Designing a minibinder for an ArnR1-like winged helix-turn-helix domain

A protein surface that mixes hydrophobic and charged side chains poses a double problem: a binder has to cover the nonpolar atoms while leaving each charge either water or a polar partner. The site in this run was such a surface, a mostly helical face of an ArnR1-like winged helix-turn-helix domain-containing protein from Thermoproteota. All structures and binding outcomes here were predicted by computation, and none came from an assay.

The target sequence was: MTRRKYRSQAGIILDILEALEREGPLPATRLMYHANLPYNRLKETLARMLEEGLVEETGEKRYAITQRGREALRVLRESRRILESLGYRL

The starting binder, 89 residues long, was: MEIIDAFKEVLKLIKEGERDKALLNALSFQLDNKNSKIPALAFFLIVIATVEADEEKAEKIYNFVLSSSSEEDRKIIKEMISEAKKFNQ

Predicted complex (target, then binder):
């Protein structure tokens, strides 16, 4: 396989958290759009983010960013800045 | 848990194909250790370098984390890089 990664997992998490910070709570179907992921892969990612406390479920099958998720978003944004300066795209 | 042991556990997850879990565990470690003596960002950046498995980009990341770290921190950072290189080779 000549291509190691089309989207880094860190970049996917970053996209999800940015969408939730920007737009507030969103259902999985909307997060599929923002993350450009198939449903099963998005659900798996969200389950892990729930487990780590980065997002929480709200009513009506929506996900919201938590305070820990905002802390993660700051780390991911700083990492993206550093990595882009080194020629890497998160 | 010692930093190097946490790092080796993340490498094990990558080897098992659990890259999502590995990246989230590395991120969680950084969030839980913001006041660590070791630059917590170095742990996360080296994990990203390992997941990408692009030697040229990984070397750029290694050089960055080494050059931006105090002499005291470089010992553990070099150990993490050594483990990451064994993993890829």
């Amino acid at each position: 396989m000549t291509r190691r990664k089309y989207r880094s997992q860190a970049g996917i998490i970053l996209d999800i958290l940015e969408a939730l910070e920007r737009e507030g709570p969103l259902p999985a179907t909307r997060l599929m759009y923002h993350a450009n992921l198939p449903y099963n892969r998005l659900k798996e990612t969200l389950a892990r983010m729930l487990e780590e406390g980065l997002v929480e479920e709200t009513g009506e099958k929506r996900y919201a960013i938590t305070q820990r998720g905002r802390e993660a978003l700051r780390v991911l944004r700083e990492s993206r800045r550093i990595l882009e300066s080194l020629g890497y795209r998160l | 848990m010692e930093i190097i042991d946490a790092f080796k556990e993340v490498l094990k997850l990558i080897k098992e194909g659990e890259r999502d879990k590995a990246l989230l565990n590395a991120l969680s470690f950084q969030l839980d250790n913001k006041n660590s003596k070791i630059p917590a960002l170095a742990f996360f950046l080296i994990v990203i370098a390992t997941v990408e498995a692009d030697e040229e980009k990984a070397e750029k990341i290694y050089n960055f984390v080494l050059s931006s770290s105090s002499e005291e921190d470089r010992k553990i950072i070099k150990e993490m890089i050594s483990e990451a290189k064994k993993f890829n080779q």

The binder met the target mainly through its helices 2, 3 and 4. At each step a script edited the best design so far, called the parent sequence. Edits always refer to binder residues, and because they came in groups, the explanations offered for their outcomes are inferences.

Step 1 assessed K60L+I61V+F64N, and the binder was predicted to perform like the parent sequence, which was retained. In helix 4, N64 lost the phenylalanine's contact with target I82, V61 touched target Y88 instead of L83, and L60 settled against target L86. Lost and gained packing may have balanced.

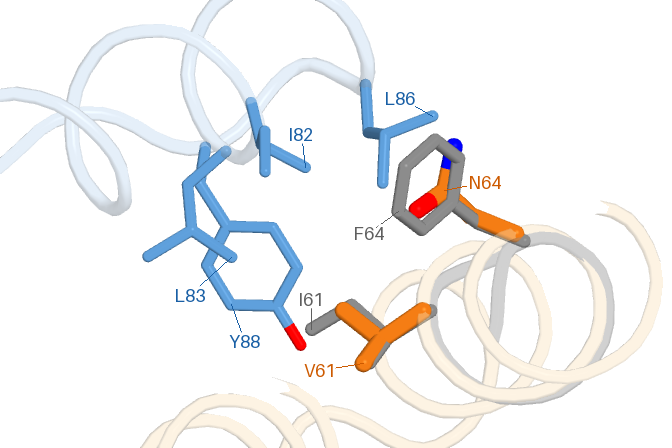
I61V+F64N near target I82, L83, L86 and Y88, with old side chains gray, new ones orange and target residues blue. The close-ups each come from a single predicted structure, whose polar contacts are dashed; the discussion ignores those that don't recur across predictions.

In step 2, D20I+S28D+E52Q greatly loosened predicted binding and was discarded. Binder S28, in helix 2, had hydrogen-bonded to target E52. Aspartate formed a salt bridge with target R68 but also sat close to that glutamate, where it was probably repelled. The other edits removed hydrogen bonds to target Q9 and Y88, although I20 packed against target Q9 and R48.

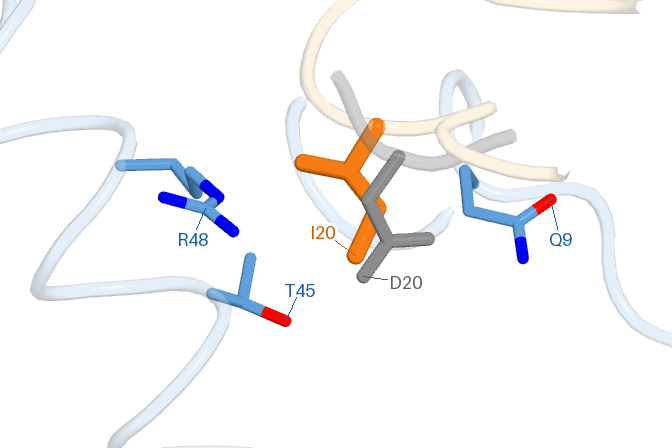
D20I near target Q9, T45 and R48.

The N25Q+L41F variant of step 3 was predicted to bind better and became the parent sequence. In helix 3, L41 had rested on target E78, whereas F41 spread across target V75, E78, S79 and I82. Binder Q25 made no lasting contact, so the ring's wider coverage seemed the likelier cause, though it was not tested alone.

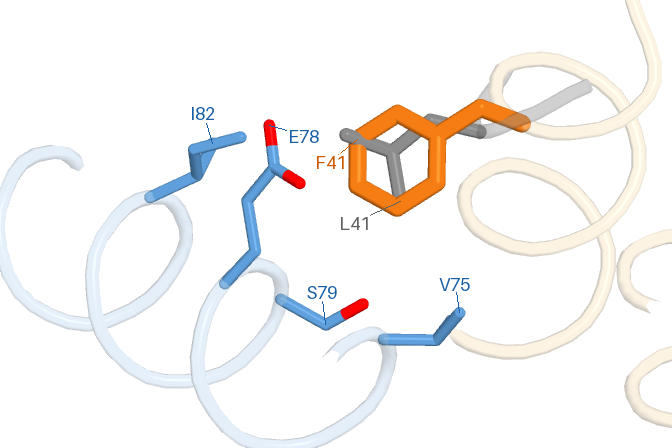
L41F near target V75, E78, S79 and I82.

In step 4, L24K+F64Y left the modelled hold far looser, and the pair was dropped. L24, in helix 2, had lain against target I13 and R48. Lysine replaced that packing with a positive charge near the arginine, a plausible penalty. Binder Y64 kept contact with target I82 but lost L86.

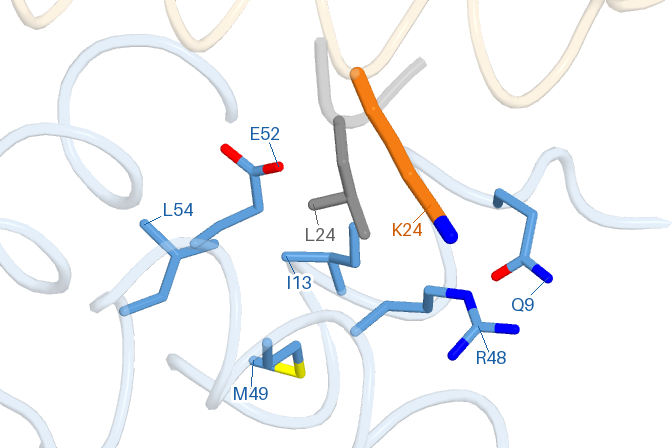
L24K near target I13, R48, M49 and E52.

Step 5 assessed L27H+E52A, which fell far below the parent sequence in predicted binding and was rejected. L27, in helix 2, had nestled among target A72, V75 and L76. The binder now shifted, with H27 only grazing target Y6 and A52 no longer packing against target Y88. A polar imidazole probably suited that nonpolar patch poorly.

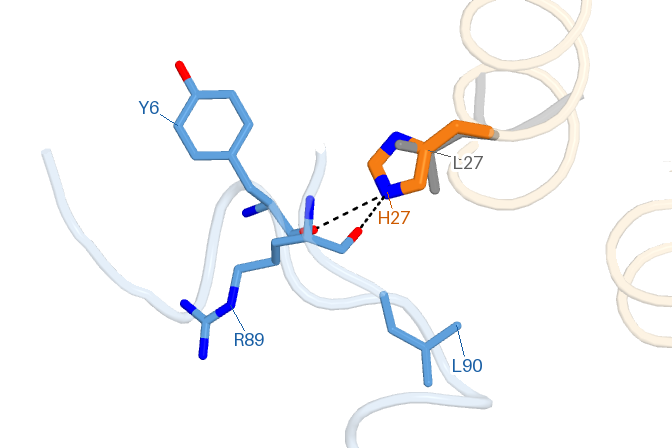
L27H near target Y6, R89 and L90, with the old binder laid onto the new pose.

Introduced in step 6, E18Y+S28Y+D54F weakened predicted binding and was not kept. Binder Y28 leaned on target E52 and R68 but gave up the serine's hydrogen bond, perhaps a poor trade. In the binder's loops, Y18 found no steady partner, while F54 gained packing against target Y88.

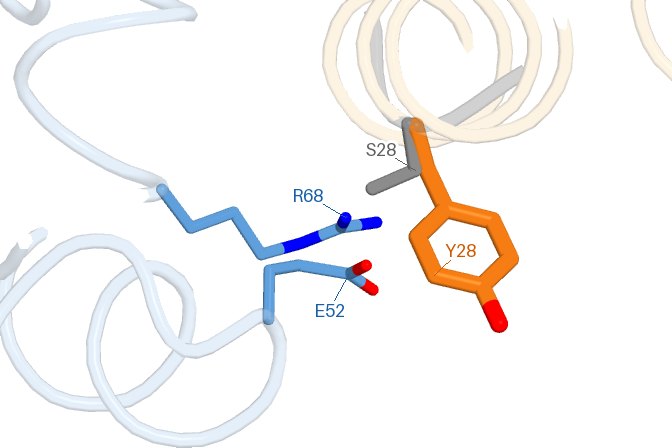
S28Y near target E52 and R68.

The R19K+A49V+F64Y variant of step 7 was expected to bind better and was carried forward. K19, in helix 2, reached target Q9, where arginine had made no steady contact. V49, in helix 3, did not engage the target, but its neighbour I48 picked up target L90. Binder Y64 again touched only target I82, and its presence in an improved design suggested that L24K had caused the trouble in step 4.

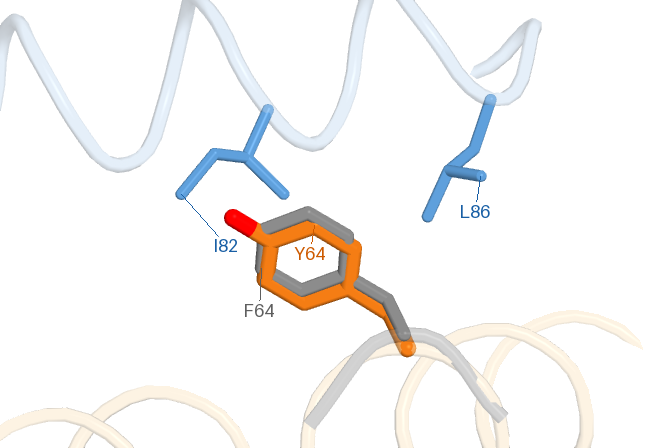
F64Y near target I82 and L86.

In step 8, D20E+F41P+K57E left the predicted hold about as it was, so the parent sequence stayed. Binder E20 traded a hydrogen bond to target Q9 for a salt bridge with R48, while P41 lost target V75 and E57 lost target L83. New helix 3 contacts with target S79 and L83 may have compensated. Proline usually disrupts helices, but is better tolerated near their start, which may have applied here.

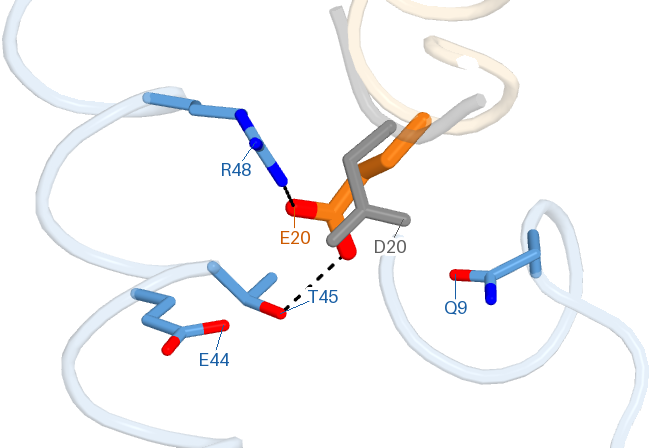
D20E near target Q9, E44, T45 and R48.

Step 9 assessed L24K+D32W+K57W, which was computed to underperform the parent sequence by a wide margin and was discarded. Binder L24 had packed against target I13, R48 and M49, D32 had paired with target R68, and K57 had touched target L83 and Y88. The variant could not be placed reliably, so no new contacts explained the result, though it echoed the earlier loss with L24K.

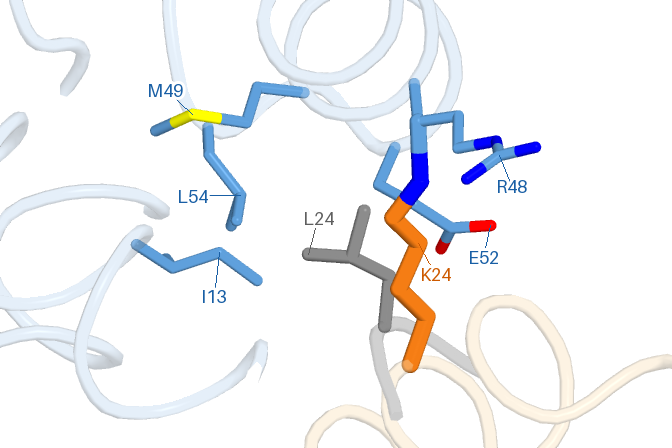
L24K with target I13, R48, M49 and E52.

Built into the parent sequence in step 10, F41R+F44N+T50V roughly preserved predicted binding and was not adopted. In helix 3, R41 exchanged the ring's packing for a salt bridge with target E78, N44 largely withdrew from target V75 and L76, and position 50 stayed out of contact. The ion pair and a new hydrogen bond from binder E52 to the backbone of target Q9 may have offset the losses.

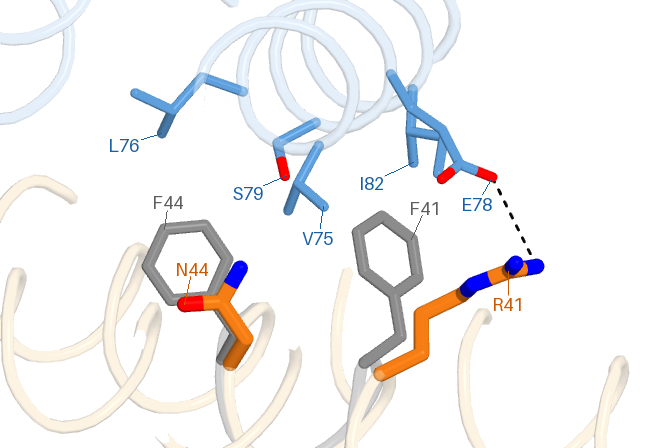
F41R+F44N near target V75, L76, E78, S79 and I82.

The L27W+S28A+E52Q variant of step 11 was predicted to bind far worse and was dropped. Binder W27 lost target V75 but reached I13, L17 and L54 as well as A72 and L76. Touching more residues need not mean fitting better, and the indole may have crowded the patch. Binder A28 also surrendered hydrogen bonds to target E52 and R68, while Q52 kept contact with target S8.

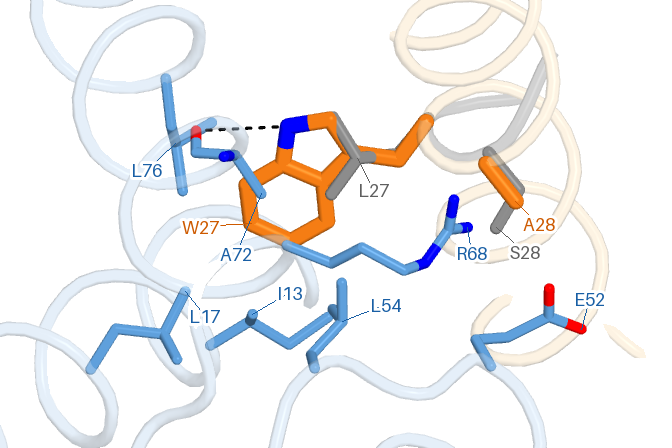
L27W+S28A near target I13, L17, E52, L54, R68, A72 and L76.

In step 12, L24I+L27Y left the computed hold much looser and was rejected. Binder I24 retained target I13 and R48 but exchanged M49 for E52. Binder Y27 touched target I13 and L76 and lost A72 and V75. A ring at position 27 again looked like a poor fit, although the altered branching at 24 could have contributed.

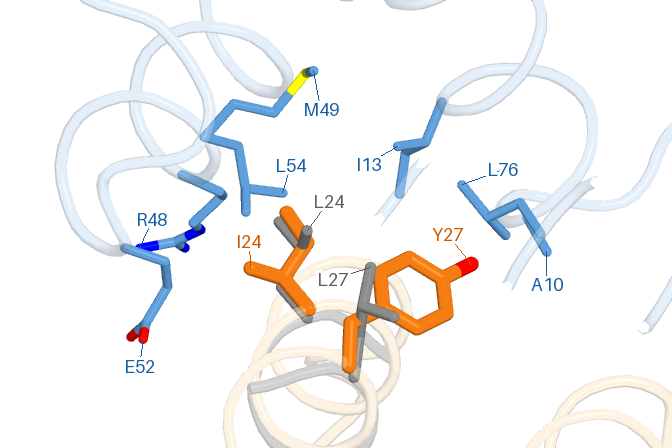
L24I+L27Y near target I13, R48, M49, E52 and L76.

Step 13 assessed L23I+I61T+V65I, which was predicted to outperform the parent sequence and replaced it. In helix 2, I23 lay against target A10 and I13 rather than Q9 and A10, a more hydrophobic pairing that may have helped. Nearby, binder D20 swapped a hydrogen bond to target T45 for a salt bridge with R48. In helix 4, T61 kept target L86 but lost L83, and position 65 remained off the interface.

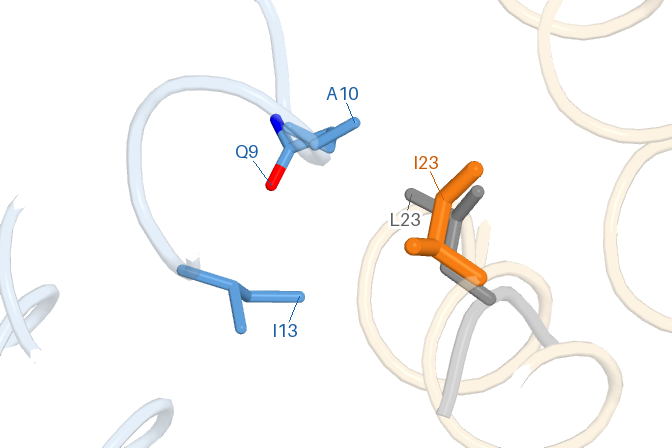
L23I near target Q9, A10 and I13.

In step 14, L27F+F41Y+T61I sharply weakened predicted binding and was set aside. Binder F27 lost target A72, Y41 lost target V75, and I61 moved from target L86 to L83. Since phenylalanine is nonpolar, the result suggested that size or shape mattered at position 27, beyond polarity alone.

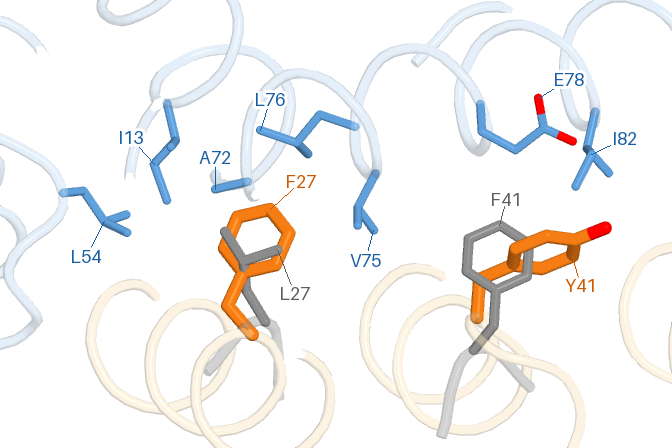
L27F+F41Y near target A72, V75, L76, E78 and I82.

The L27V+Q30Y+F44L variant of step 15 bound better in the model and became the parent sequence. The smaller V27 held target A72 and L76 but released V75. Binder Y30 lay on target V75, as the glutamine had, and L44 kept target V75 while losing L76. A compact residue at 27 with a broad ring nearby may have seated the helices better, and binder V49 and E52 gained packing against target L83 and L90, respectively.

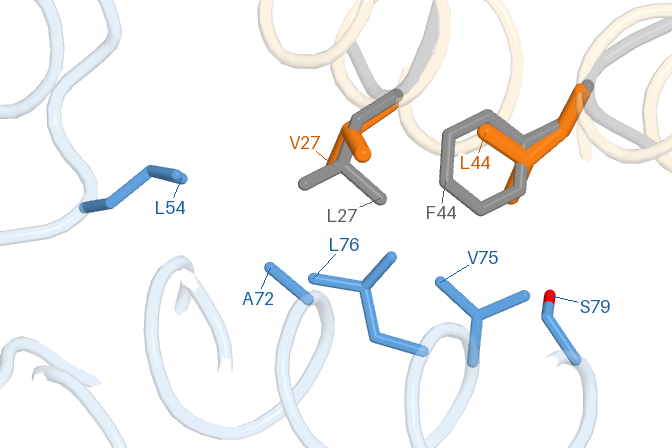
L27V+F44L near target A72, V75, L76 and S79.

In step 16, D32N+I48M left the predicted hold essentially unchanged and was not carried forward. N32, in helix 2, replaced the salt bridge to target R68 with a hydrogen bond. M48, in helix 3, reached target L76 and S79 in addition to L83. Wider packing perhaps made up for the lost charge pairing.

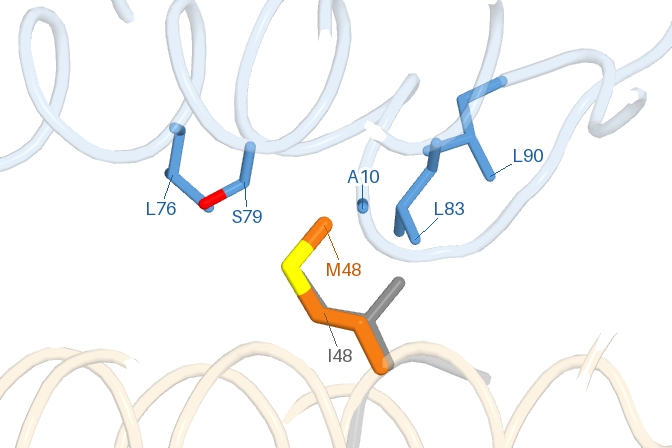
I48M near target L76, S79 and L83.

Step 17 assessed D20S+V27I+L31F, and the binder was predicted to underperform the parent sequence, which was retained. Binder I27 and F31 kept their predecessors' partners. Binder S20 hydrogen-bonded to target Q9 in place of the aspartate's links to T45 and R48, and the salt bridges from binder D32 and K34 to target R68 and E71 also disappeared. Losing these ion pairs offered the most evident explanation.

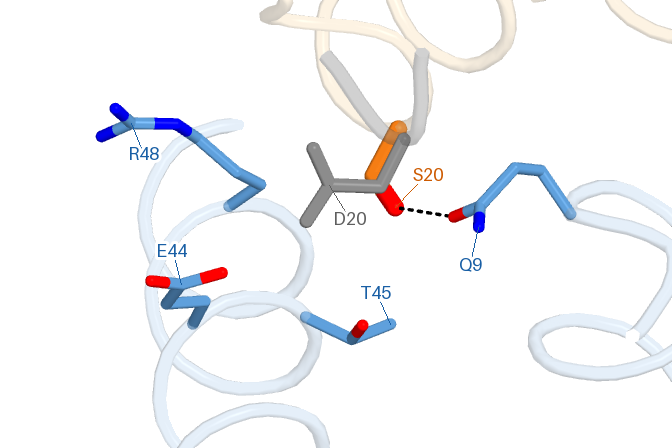
D20S near target Q9, E44, T45 and R48.

The best design was the one from step 15, which was predicted to bind far better than the start. It combined N25Q+L41F, R19K+A49V+F64Y, L23I+I61T+V65I and L27V+Q30Y+F44L, and its interface was modelled with confidence.

Its sequence was: MEIIDAFKEVLKLIKEGEKDKAILQAVSFYLDNKNSKIPAFAFLLIVIVTVEADEEKAEKTYNYILSSSSEEDRKIIKEMISEAKKFNQ

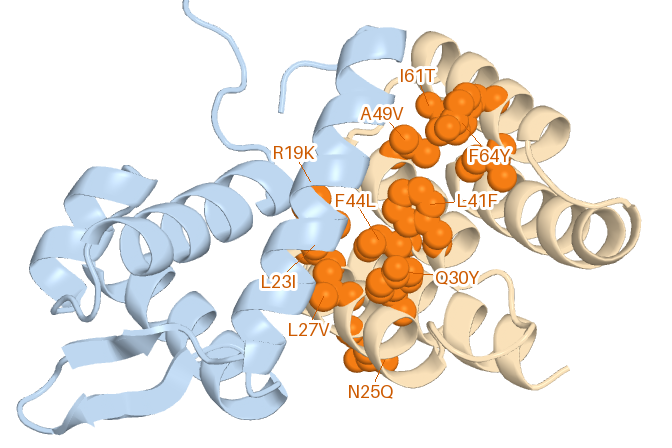
The whole final complex, with the target pale blue, the binder pale orange and side chains that differ from the start as orange spheres.

The predictions favored a binder whose helix 2 presented compact aliphatic side chains: isoleucine at 23 against target I13, leucine at 24 against target I13, R48 and M49, and valine or leucine at 27 against target A72 and L76. Binder Y30 and L31 extended this cover over target V75 and A72. Around it, the predictions favored matched polar partners: an acid at 20 for target R48, serine at 28 for target E52, aspartate or asparagine at 32 for target R68, and lysine at 34, never itself edited, for target E71.

Binder positions 41, 44, 45, 48, 49, 61 and 64 covered the target from V75 to Y88, mostly with hydrophobic side chains. Phenylalanine at 41 was part of an improvement, but this region also accepted smaller or polar residues when other contacts formed. The changes to avoid, on these predictions from grouped edits, lay chiefly in helix 2: a ring at 27, lysine at 24, and the loss of the serine at 28 or the acid at 20.